Changing the CDRs of an antibody Fv against a DUF3630 protein

The target was a DUF3630 domain-containing protein from the Rhizobium/Agrobacterium group: MTFSISKHDGRTHSLEFDETELPALREFLHSHFKEIDIQEHVIHDDVVIAGTRLLFYYEWDPCLISMDEEGGHLLDFIFTRLSAGET

The starting Fv was: VH: QVQLVQSGAEVKKPGSSVKVSCKASGGSFSEYGISWVRQAPGQGLEWMGGIIIIIDLANYAQKFQGRVTITADESTSTAYMELSSLRSEDTAVYYCARAPDGIRFNNAFGIWGQGTMVTVSS VL: DIQMTQSPSTLSASVGDRVTITCRASQSVNNYLAWYQQKPGKAPKLLIYKASTLHSGVPSRFSGSGSGTEFTLTISSLQPDDFATYYCQQLKGFRATFGGGTKVEIK

The site centred on the target loop Y58–E59–W60–D61–P62. Around it lay loops carrying H8 to T12 and H41 to I43, strand residues such as D45, Y57 and I65, and helical E19. Fv residues are marked VH or VL and numbered sequentially along each chain. All structures and outcomes here were computed, and none was measured in an experiment.

1. VL G93Q changed a CDR-L3 glycine whose backbone hydrogen-bonded to target D61. Carrying it, the modelled complex appeared less stable than the starting design, which remained the running best. The glutamine only grazed target W60, and the hydrogen bond was gone. The loop may have needed glycine's flexibility or small size.

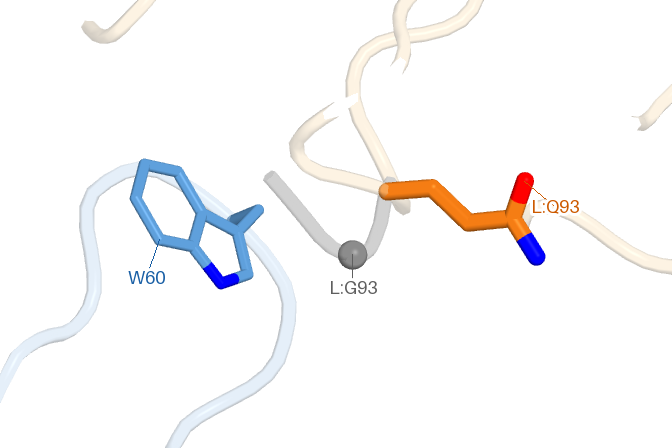
VL G93Q near target W60, with the old binder laid onto the new pose, the old side chain gray, the new one orange and target residues blue. Each close-up shows one of several predicted models, with close polar atoms joined by dashes; the text counts only contacts that most of the models share.

2. VL L91R replaced a CDR-L3 leucine resting on target W60. Predicted engagement improved, and this mutant became the running best. Arginine kept the W60 contact and formed a salt bridge with target E59, while the VH G33 backbone gained a hydrogen bond to target Y57. The benefit could have come from these contacts or simply from removing leucine.

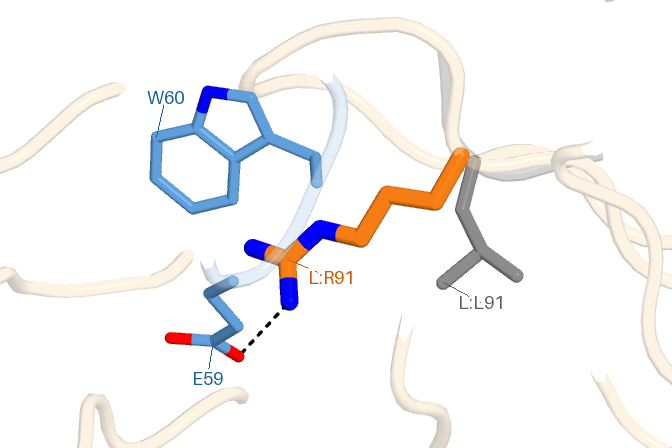
VL L91R beside target E59 and W60.

3. VH N59T altered a CDR-H2 asparagine at the fringe of target H8. It left the Fv neither more nor less potent in the prediction and was not kept. Threonine made no steady contact, as suits a peripheral position. The salt bridge from VL R91 disappeared here, hinting that it was dispensable.

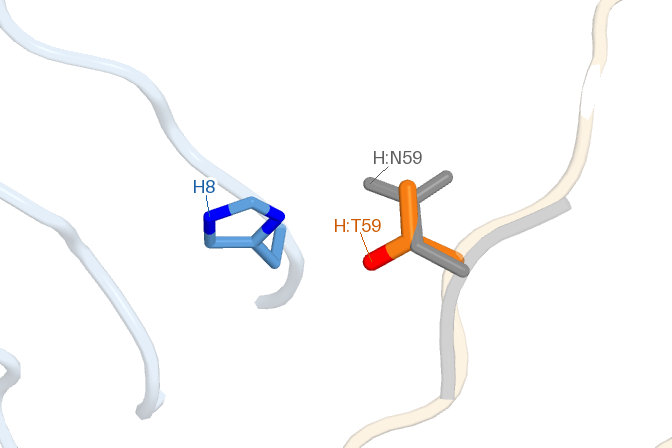
VH N59T near target H8.

4. VH Y32L exchanged a CDR-H1 tyrosine lying against target I43. The modelled complex suggested much looser binding, and the change was dropped. Leucine still touched I43, although VH F105 lost contact with target E19. The contacts hardly explained so large a loss; the broad aromatic ring may have supported the surrounding loops.

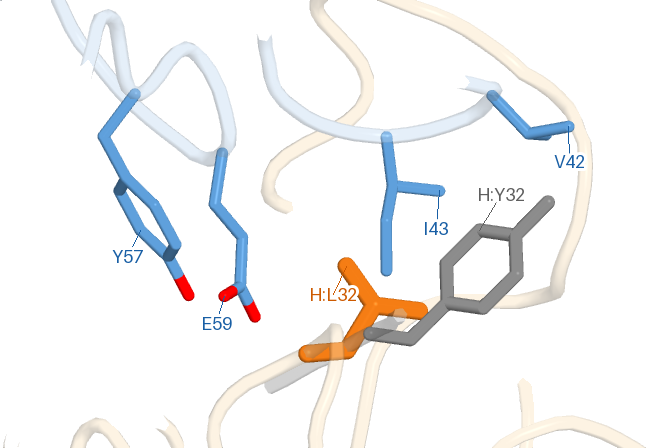
VH Y32L among target V42, I43, Y57 and E59.

5. VL G93A added a methyl group to the glycine, which in the running best only brushed target W60. Predicted binding was weaker, so glycine stayed. Alanine made the same faint contact, and VH F105 slipped off target P62. Since both a small and a long side chain cost something, backbone freedom probably mattered here.

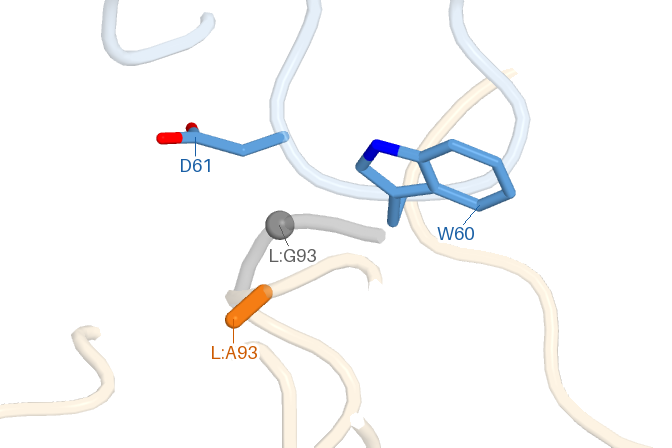
VL G93A near target W60 and D61.

6. VH L57F replaced a CDR-H2 leucine touching target H8 and T12. With this change the modelled interaction was reinforced, giving a new running best that also retained VL L91R. Phenylalanine touched the same two residues, but its flat ring probably covered them more fully.

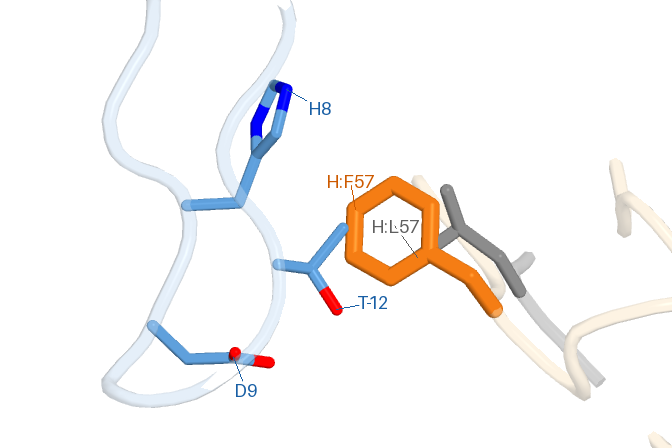
VH L57F beside target H8, D9 and T12.

7. VH F57W enlarged that ring on target H8 and T12. The modelled complex appeared about as stable as the running best, and phenylalanine was retained. Tryptophan kept both contacts and also reached target I65. One aromatic ring apparently supplied what this patch could reward.

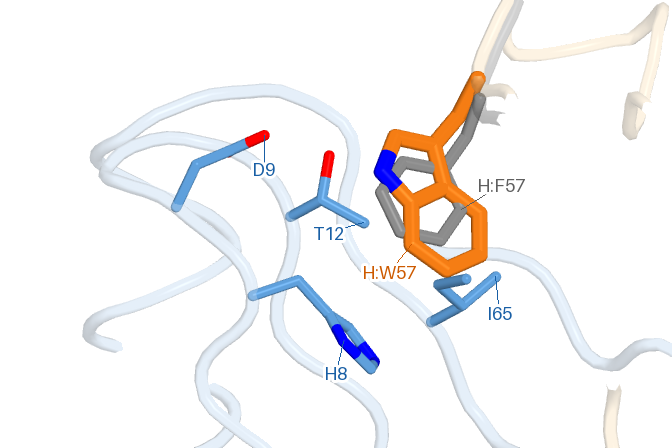
VH F57W among target H8, D9, T12 and I65.

8. VH Y32S put a small polar residue in place of the tyrosine on target I43. Predicted engagement fell sharply, and the mutant was discarded. Serine hydrogen-bonded to target E59 but left I43. VH F105 lost target E19 and P62, and VH N106 lost its backbone bond to E59. As with leucine, removing the ring seemed to unsettle CDR-H3.

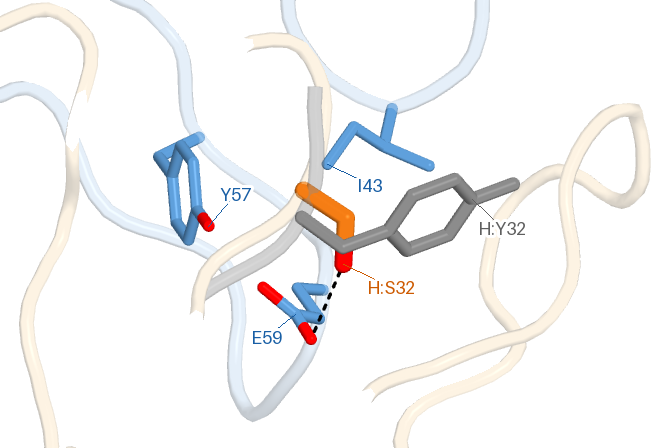
VH Y32S near target I43, Y57 and E59.

9. VH A99T changed a CDR-H3 alanine in contact with target E59. The Fv's predicted potency was essentially unaltered, so alanine stayed. Threonine preserved the contact and added a hydrogen bond to E59. Such a bond may gain little when it merely replaces one to water.

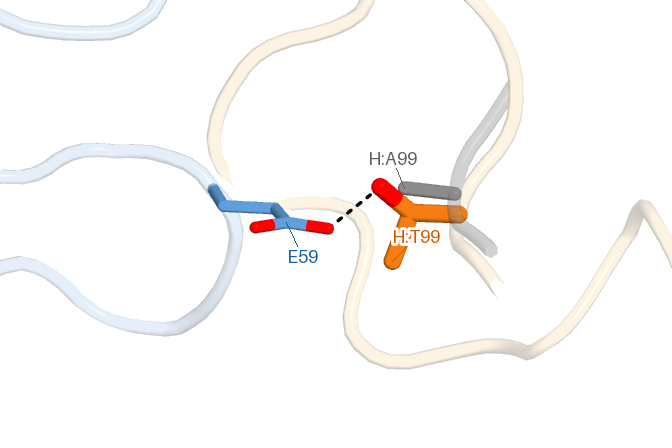
VH A99T beside target E59.

10. VH F57R swapped the ring on target H8 and T12 for a charged chain. The model suggested looser binding than for the running best, and the change was set aside. Arginine formed a salt bridge with target D9 and a hydrogen bond to T12 but gave up the packing. These polar contacts apparently could not replace an aromatic face.

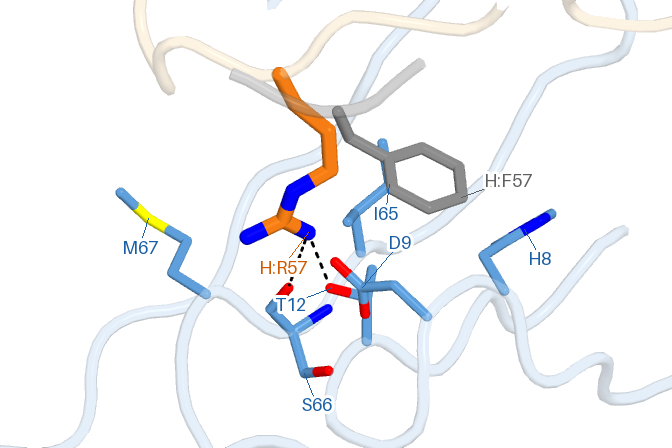
VH F57R near target H8, D9, T12 and I65.

11. VL R91A shortened the arginine, which by then lay on target W60 without a salt bridge. Predicted binding was about the same, and arginine was kept. Alanine still touched W60, and VH W47 and N107 now did too. The earlier gain at this position therefore seemed not to depend on positive charge.

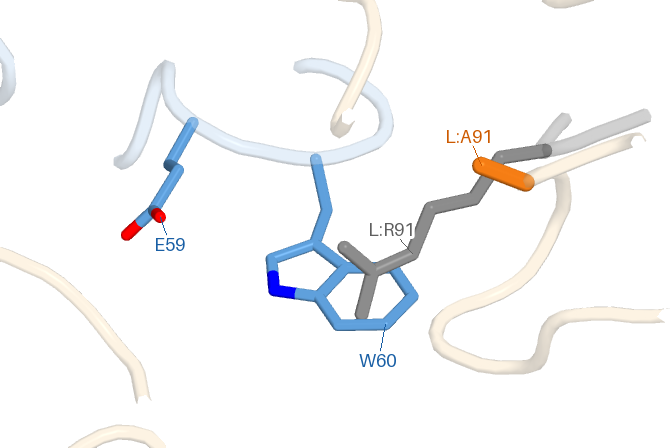
VL R91A beside target E59 and W60.

12. VH R104A removed a CDR-H3 arginine that hydrogen-bonded to the backbone of target H41 and V42, paired with D45 and lay on Y58, though close to the like charge of target R26. The modelled interaction was undermined, so arginine stayed. Alanine retained only the Y58 contact. The lost polar network had probably outweighed any repulsion.

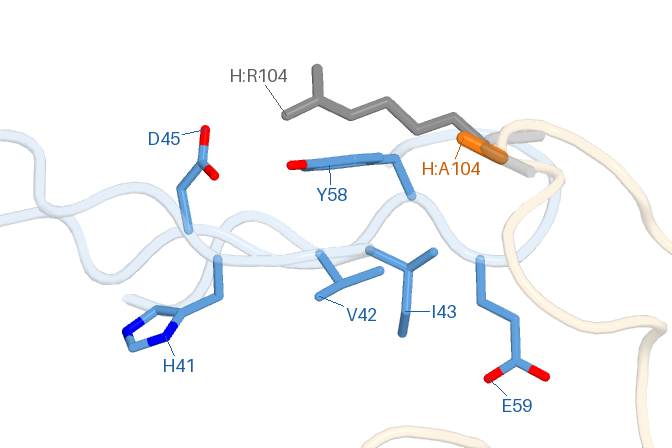
VH R104A among target H41, V42, D45 and Y58.

13. VL Y32R replaced a CDR-L1 tyrosine that hydrogen-bonded to target E19 and rested against D61. The modelled complex appeared more stable, and this mutant, still carrying VL L91R and VH L57F, became the running best. Arginine formed salt bridges with both acids while staying against D61. A positive charge plausibly suited this acidic pair better than a neutral hydroxyl.

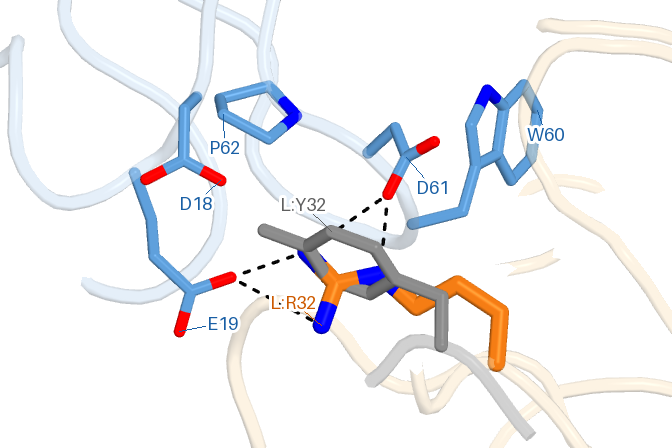
VL Y32R near target D18, E19 and D61.

14. VH I103L exchanged a CDR-H3 isoleucine that only skimmed target I43 and E59. Predicted engagement was comparable to the running best, and the change was not adopted. Leucine was just as marginal a contact, so the different branching presumably had little to act on.

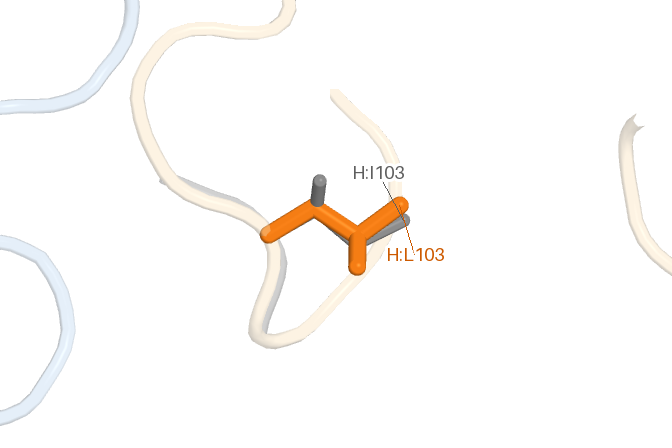
VH I103L, with no target residue close enough to be drawn.

15. VH N106P altered a CDR-H3 asparagine whose backbone hydrogen-bonded to that of target E59. The Fv was predicted to be about equally potent, and asparagine stayed. Proline, which lacks an amide hydrogen, lost the bond but packed against E59. Neighbouring VH N107 gained contacts with target W60 and D61, perhaps compensating.

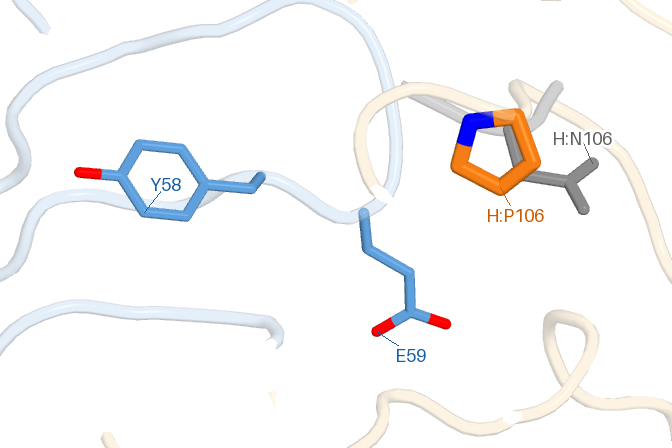
VH N106P beside target Y58 and E59.

16. VL R91W put a large ring in place of the arginine on target W60. The model suggested no real difference in binding, so the running best stood. Tryptophan also lay on W60, while VL R32 lost its salt bridge to target E19. With alanine, arginine and tryptophan all tolerated, the contacts did not explain why leucine had fared worse.

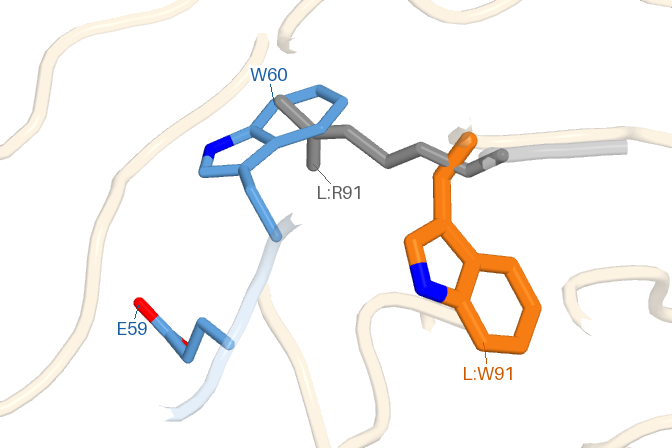
VL R91W beside target E59 and W60.

The overall best was mutant 13, combining VH L57F, VL Y32R and VL L91R. It had a confidently modelled interface and was predicted to bind far better than the starting design: VH: QVQLVQSGAEVKKPGSSVKVSCKASGGSFSEYGISWVRQAPGQGLEWMGGIIIIIDFANYAQKFQGRVTITADESTSTAYMELSSLRSEDTAVYYCARAPDGIRFNNAFGIWGQGTMVTVSS VL: DIQMTQSPSTLSASVGDRVTITCRASQSVNNRLAWYQQKPGKAPKLLIYKASTLHSGVPSRFSGSGSGTEFTLTISSLQPDDFATYYCQQRKGFRATFGGGTKVEIK

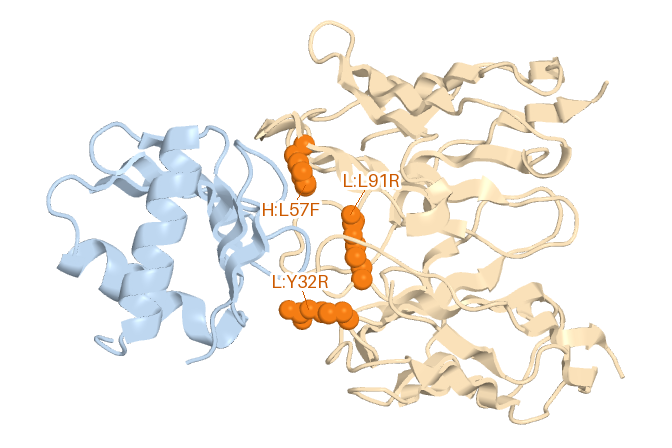
The whole final complex, with the target pale blue, the Fv pale orange and the side chains that differ from the start as orange spheres.

For this target, the predictions favored aromatic packing together with well-placed positive charges. They favored tyrosine at VH 32 against target I43 and E59, and phenylalanine or tryptophan at VH 57 over target H8 and T12. Arginine suited VL 32, between target E19 and D61, and VH 104, where it bonded to the backbone of target H41 and V42. Glycine was preferred at VL 93, next to target D61. VH I52, I54, I55 and F105 and VL F94 supplied further hydrophobic contacts but were never varied.

VL 91 accepted very different side chains, though arginine outperformed leucine, and the changes tried at VH 59, 99, 103 and 106 made little difference. The predictions argued most strongly against losing the ring at VH 32, and also against adding a side chain at VL 93, truncating VH R104, or trading the ring at VH 57 for a salt bridge.